The target is protein ApaG from Alphaproteobacteria.

Target sequence: MTTLPYEAETEGVVVRVRPTFLDDESSPTEHRFMWAYRVEIENRGTRTLQLVTRHWRITDRDGRVQEVNGAGVVGQQPILPPGGRFEYTSGAPLSAPSGLMQGIYRMTDEQGGYLDARIPLFALDSPYDQRAPS

Starting minibinder sequence: DENEIYFVRARIVATKKEVVDKLLKIIKGDPDFDLLSVKVKDPEGEDARPGAKLYVLLIKTKNKHLKKLLKILEDFKEENKDKMKMEVLVMDP

The two are predicted to dock like this:
């Protein structure tokens, strides 16, 4: 596997993402386009951090913006000690054949401090969008 | 938010359709779940055996029903592990 192609770092917290278009789960005639995305989070810092909330901005090709704010990820609020890692896969629906995702994970430390770990901006591409090669 | 929408994908490899039909009946019979699609295709790789089919189920539900759906899928997977393989993906941006 090539490593995850999208990466961002915030104060020692590294977030990596790989999106994958899910053709089987999509239906262009029903305006449903689905992606899976794999996330890896690594705490290279010195504080133990807990992921508390996620905040996404999802913009489709037609300019529609969807914001998602929720507790944890995949029903969990993982605790990442120094050197700790957490991985998960989730999915994103769009009503257009392409779009962009970006956001943050709000993480807290043991002293009541926090940081907002950036999620790299990544593209949701599909064969139903006449995408030019990069 | 308990009303937040989730999409759940179940990928099932089985040689007998009857196993999958049992699960479909359970999902369709519960108004908390919306079965959006069932796709049937030939499996690839190590799952490609004579008579085997890959069933891809896409289910929509609310957050407050997500634990119930996942338990149904996990219990069904364990009960039928000698007749099928199942992978579950929760699609929650």
């Amino acid at each position: 596997m090539t490593t995850l192609p999208y990466e961002a770092e915030t104060e020692g917290v590294v977030v990596r993402v790989r999106p994958t278009f899910l053709d089987d789960e999509s239906s262009p005639t029903e305006h449903r386009f689905m992606w899976a995305y794999r996330v890896e989070i690594e705490n290279r810092g010195t504080r133990t951090l807990q992921l508390v909330t996620r905040h996404w901005r999802i913009t489709d090709r037609d300019g529609r913006v969807q914001e998602v704010n929720g507790a944890g990820v995949v029903g969990q609020q993982p605790i990442l000690p120094p050197g700790g890692r957490f991985e998960y896969t989730s999915g994103a629906p769009l009503s257009a054949p392409s779009g962009l995702m970006q956001g943050i994970y709000r993480m807290t430390d043991e002293q009541g401090g926090y940081l907002d770990a950036r999620i790299p901006l990544f593209a949701l591409d599909s064969p139903y969008d006449q995408r030019a090669p990069s | 938010d308990e009303n937040e929408i989730y999409f759940v994908r179940a990928r099932i490899v089985a040689t007998k359709k009857e196993v999958v039909d049992k699960l479909l009946k359970i999902i369709k019979g519960d108004p908390d779940f919306d079965l959006l699609s069932v796709k049937v295709k030939d499996p690839e790789g190590e799952d490609a055996r004579p008579g085997a089919k890959l069933y891809v189920l896409l289910i929509k539900t609310k957050n407050k029903h997500l634990k119930k759906l996942l338990k149904i899928l996990e219990d069904f997977k364990e009960e039928n592990k000698d007749k099928m393989k199942m992978e579950v993906l929760v699609m929650d941006p």

All structures and binding outcomes here are computed predictions, and none has been tested by experiment.

## Candidate 1: K41->Y

K41, on the binder's second strand, lies against target D24 and forms a salt bridge with it. With tyrosine there, the candidate is expected to be a weaker binder, so the start remains the working design. The variant cannot be placed reliably on the target, but losing the positive charge beside D24 is a plausible cause.

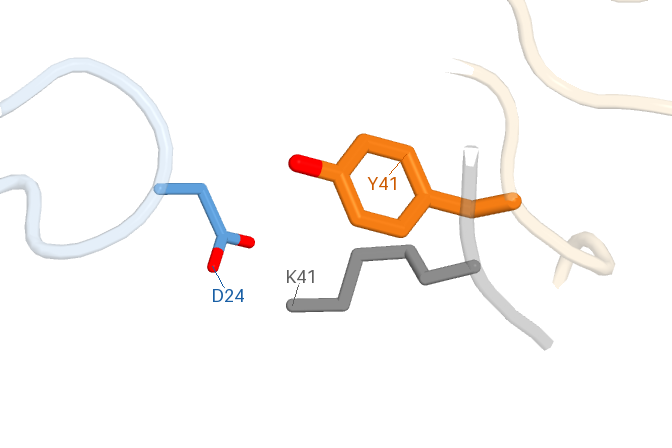
K41->Y near target D24, with the old side chain in gray, the new one in orange and target residues in blue. Dashes in these pictures mark polar contacts in a single prediction; the text follows the consensus of the predictions, so the two can differ.

## Candidate 2: D92->Q

Binder loop residue D92 forms a salt bridge with target R54 and backbone-mediated hydrogen bonds with Y37, S90 and G91. Glutamine is expected to help, and this candidate becomes the working design. Q92 rests against R54 and hydrogen-bonds to it, keeping the S90 bond, while binder V56 gains contact with target D24. Perhaps a neutral side chain is cheaper to strip of water here than a carboxylate.

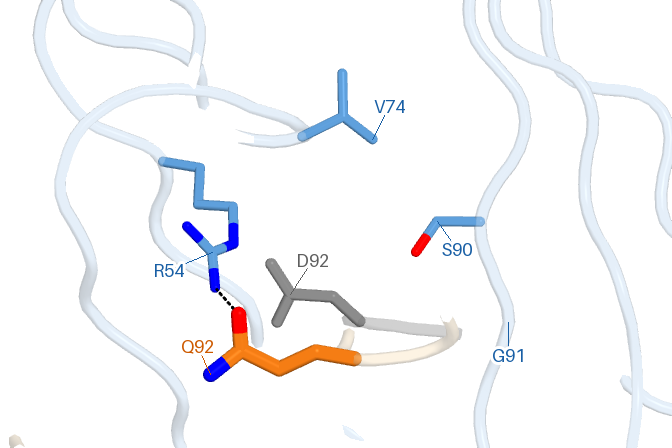
D92->Q with target R54, V74, S90 and G91.

## Candidate 3: M91->Q

M91, on the binder's fourth strand, nestles among target L22, M34, S90 and G91. The edit to glutamine is expected to hurt badly and is dropped. No dependable binding geometry emerges. Glutamine has a similar reach, so the likely problem is a polar amide in a largely nonpolar spot.

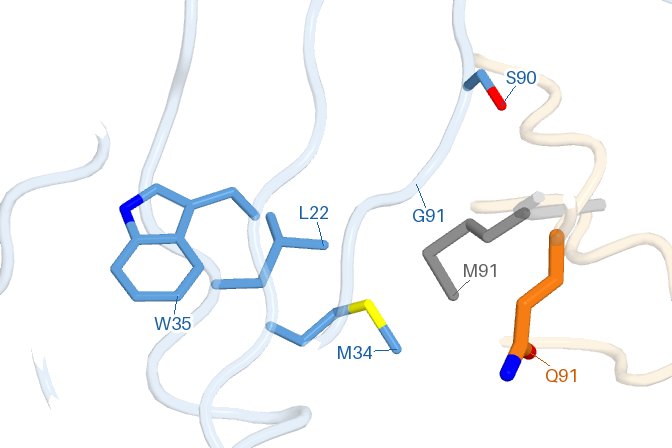
M91->Q with target L22, M34, W35, S90 and G91.

## Candidate 4: S37->W

S37, on the binder's second strand, only grazes target R32. Tryptophan is expected to give a much weaker binder, and serine stays. The modelled complex is too uncertain to read, though there may simply be no room for an indole.

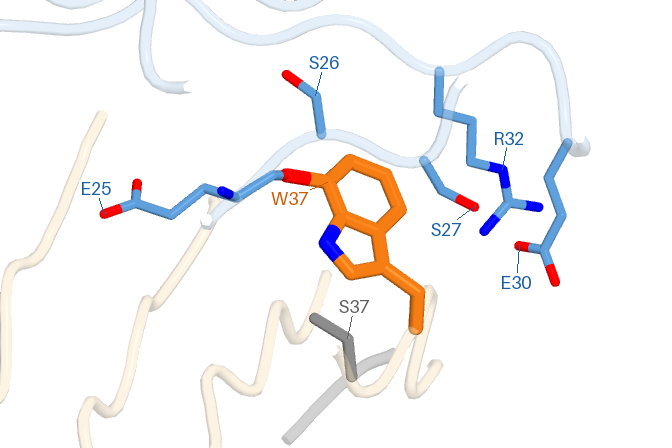
S37->W with target E25, S26, S27, E30 and R32.

## Candidate 5: L58->A

From the binder's third strand, L58 leans on target E25 and R32. Trimming it to alanine is expected to hurt severely, so the working design keeps leucine. There is no trustworthy pose to inspect. A methyl group is probably too short to cover the aliphatic parts of those charged side chains.

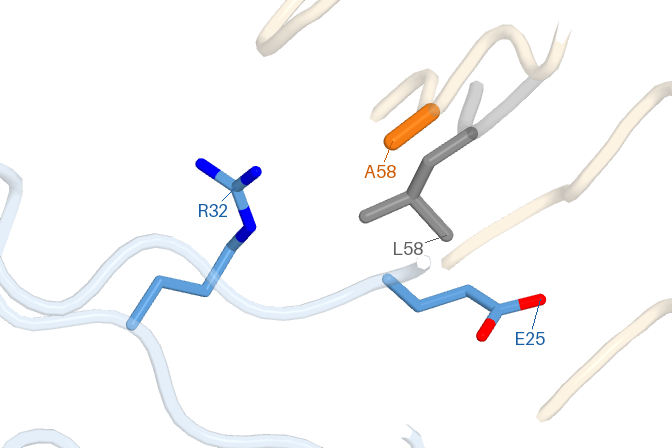
L58->A with target E25 and R32.

## Candidate 6: S37->Y

Tyrosine now replaces binder S37, with its marginal contact to target R32. This candidate is expected to be a far weaker binder and is set aside. Its placement is unreliable, as with tryptophan, and together they suggest that a lightly touching residue need not have space around it for a ring.

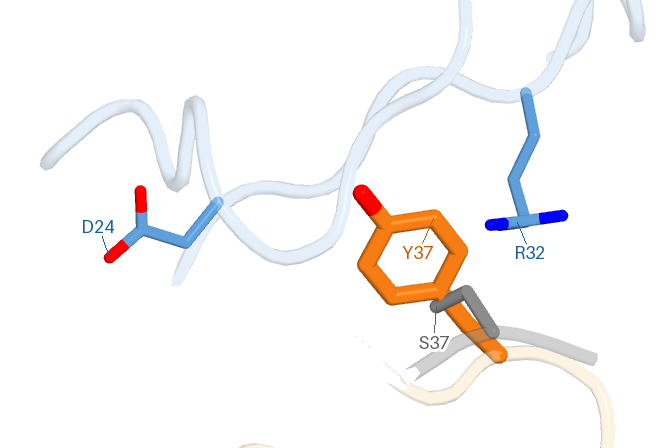
S37->Y with target D24 and R32.

## Candidate 7: F7->L

F7, on the binder's first strand, covers target M34 and P93. Leucine is expected to weaken binding and is not kept. It still reaches both residues, although binder L36 loses contact with target R32. A smaller, branched side chain probably covers this hydrophobic patch less well than a flat ring.

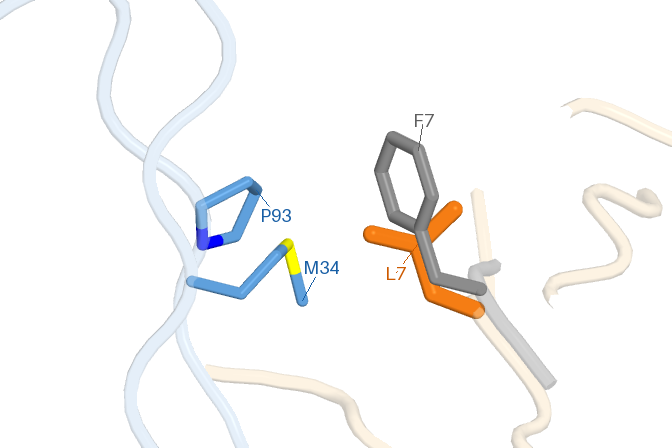
F7->L with target M34 and P93.

## Candidate 8: L58->M

This edit exchanges binder L58, which sits against target E25 and R32, for methionine. A weaker binder is expected, and leucine remains. M58 holds on to E25 but not R32, suggesting that leucine's branched shape matters as well as its hydrophobicity.

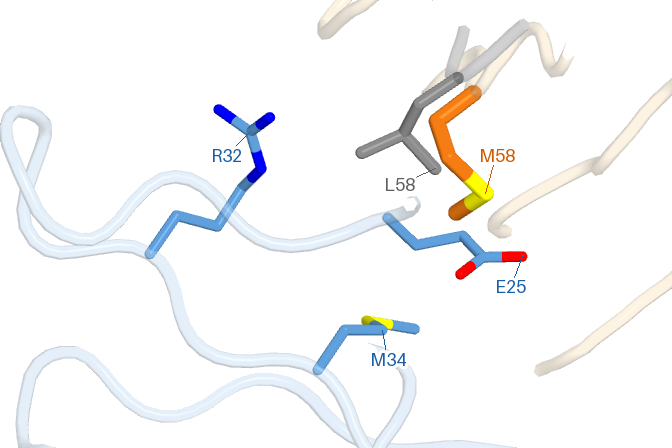
L58->M with target E25, R32 and M34.

## Candidate 9: R11->H

R11 extends from the binder's first strand to form a salt bridge with target D24. Histidine is expected to hurt, leaving the working design as it is. H11 loses the bridge and only brushes target E25. Being shorter and mostly neutral, it is presumably a poor partner for this acidic stretch.

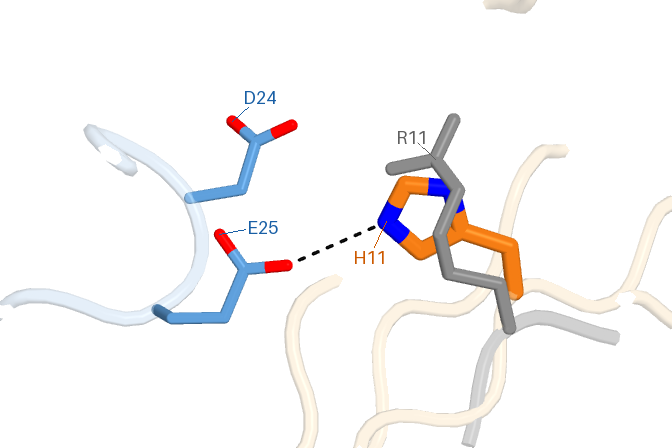
R11->H with target D24 and E25.

## Candidate 10: Q92->T

Binder Q92 lies along target R54, hydrogen-bonds to it and has a backbone-mediated bond to S90. With threonine, predicted binding is essentially unchanged, and the working design retains glutamine. T92 keeps only the S90 bond. The R54 contact therefore looks dispensable at this position, and the earlier gain may owe more to removing aspartate than to adding glutamine.

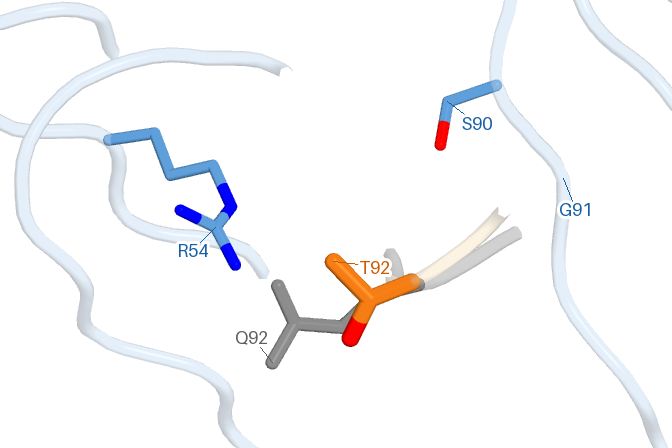
Q92->T with target R54, S90 and G91.

## Candidate 11: F7->W

Here binder F7, resting on target M34 and P93, becomes tryptophan. The candidate is expected to be a much stronger binder, and W7 joins Q92 in the working design. Its partners are still M34 and P93, so new partners cannot explain the gain. The predicted order of leucine, then phenylalanine, then tryptophan suggests that a broader surface covers the same patch more completely.

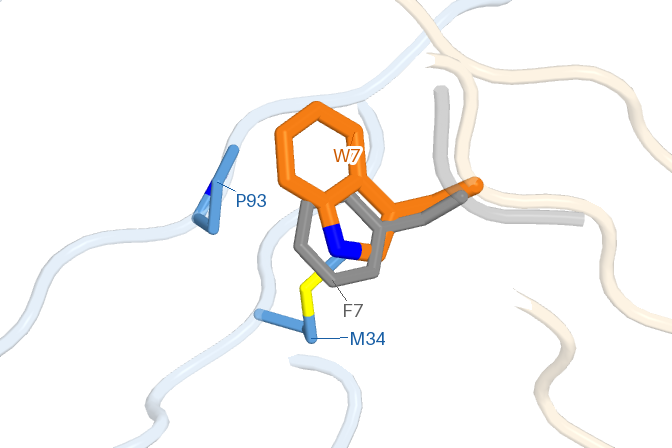
F7->W with target M34 and P93.

## Candidate 12: R9->S

R9, on the binder's first strand, presses against target E25 and forms a salt bridge with it. Serine is expected to help and is carried forward with W7 and Q92. S9 still touches E25, now with a hydrogen bond. Binder R11 picks up salt bridges to target D24 and E25, binder K39 gains a hydrogen bond to the backbone of target S26, and binder L58 loses a contact with target M34. The small side chain may let its neighbours settle around the acidic residues.

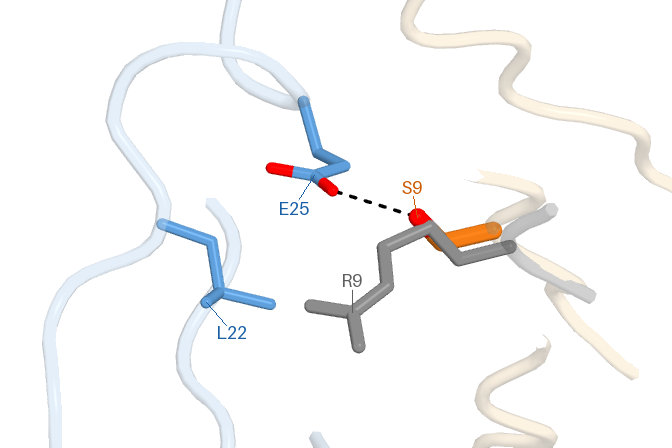
R9->S with target L22 and E25.

## Candidate 13: L58->K

Lysine takes the place of binder L58 against target E25 and R32. This is expected to hurt greatly, and the edit is discarded. K58 forms a salt bridge with E25, but the whole binder shifts. Its L70 and V90 meet target V74, while W7 leaves target M34 and P93 and S9 no longer rests against E25. The new ion pair apparently cannot repay the lost packing.

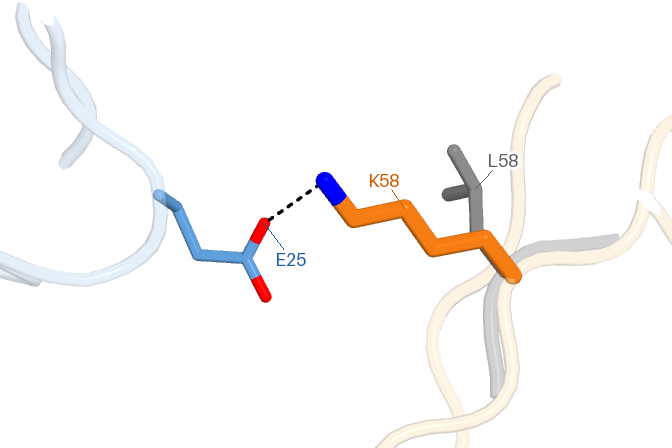
L58->K with target E25, the old binder superimposed on the new pose.

## Candidate 14: L54->Y

L54, on the binder's third strand, makes only glancing contact with target D24. Tyrosine is expected neither to help nor to hurt, so leucine stays. Y54 is just as peripheral, which probably explains the tolerance. Binder R11 loses its bridge to D24 with no evident predicted cost.

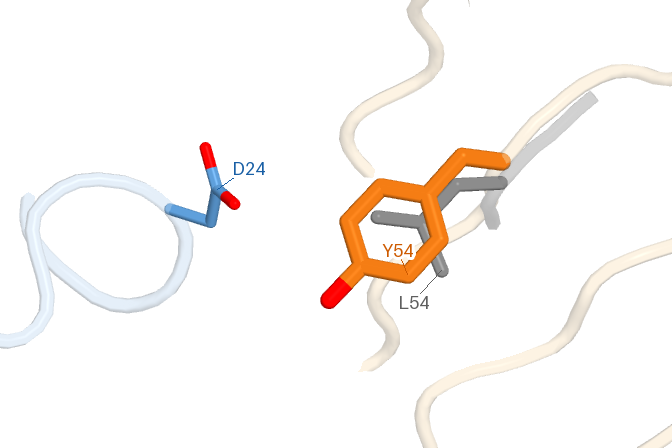
L54->Y with target D24.

## Candidate 15: L58->H

Binder L58, in contact with target E25 and R32, is changed to histidine. The result is expected to be a weaker binder than the working design and is not adopted. H58 hydrogen-bonds to the backbone of E25 and touches E25 and target M34, but gives up R32. As with methionine, leucine's fit across E25 and R32 seems hard to replace.

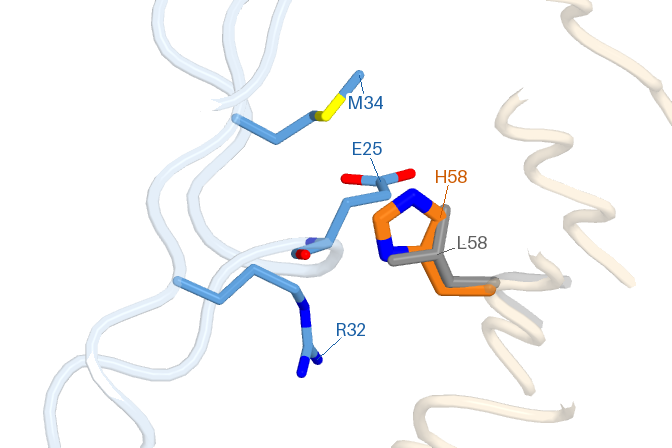
L58->H with target E25, R32 and M34.

## Candidate 16: M91->H

Histidine replaces binder M91 amid target L22, M34, S90 and G91. Much weaker binding is expected, and methionine is retained. H91 reaches M34 and G91 but not L22 or S90. Nearby contacts rearrange: binder L89 and V90 engage target S90, while binder Q92 loses its hydrogen bond to target R54. Taken with glutamine, this suggests that the site needs a flexible, nonpolar side chain.

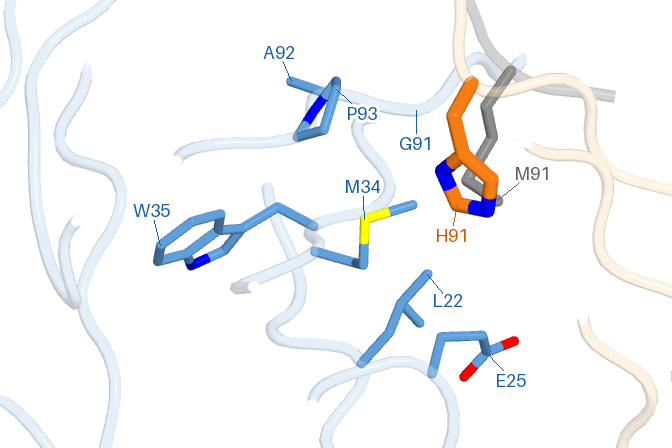
M91->H with target L22, E25, M34, W35, G91, A92 and P93.

## Candidate 17: S9->E

Binder S9 touches target E25 and hydrogen-bonds to it. Glutamate is expected to hurt substantially, so serine stays. E9 still lies against E25, bringing negative charges close together, and their repulsion is the likely cause.

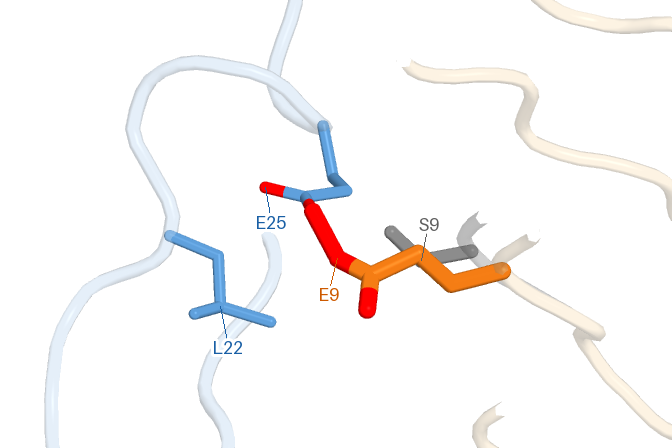
S9->E with target L22 and E25.

## The best design

The best design overall is candidate 12, which carries F7->W + R9->S + D92->Q. Its interface is modelled with confidence, and it is expected to be a much stronger binder than the start.

Final sequence: DENEIYWVSARIVATKKEVVDKLLKIIKGDPDFDLLSVKVKDPEGEDARPGAKLYVLLIKTKNKHLKKLLKILEDFKEENKDKMKMEVLVMQP

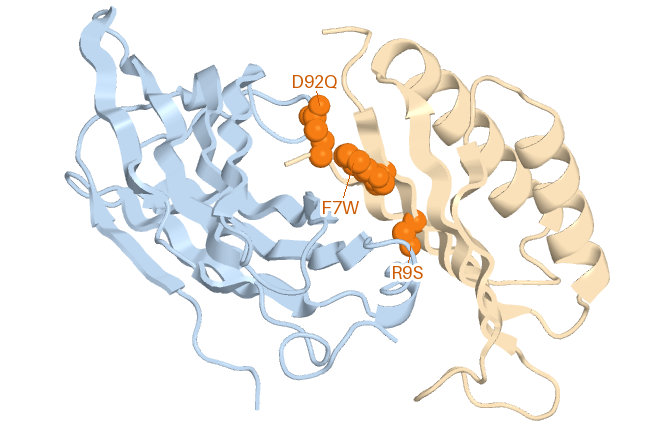
The final complex, with the target in pale blue, the binder in pale orange and the side chains that differ from the start as orange spheres.

## What this target wants from a binder

The predictions favor nonpolar cover over target L22, M34 and P93, supplied by a broad aromatic at binder position 7, best of all tryptophan, and by methionine at 91. At binder position 58, leucine spans target E25 and R32 and outperforms every replacement tried.

Around target D24 and E25, they favor long, positive side chains at binder positions 11 and 41, with a small hydrogen-bonding serine at 9. Binder position 92, near target R54, does well with a neutral polar residue, either glutamine or threonine, and peripheral position 54 accepts leucine or tyrosine.

On the binder, the predictions argue against bulky rings at 37, a negative charge at 9, polar replacements at 91 and a smaller side chain at 7 or 58. A salt bridge alone is a poor guide: at 9, 58 and 92, the preferred residue is predicted to do better than one that forms an ion pair.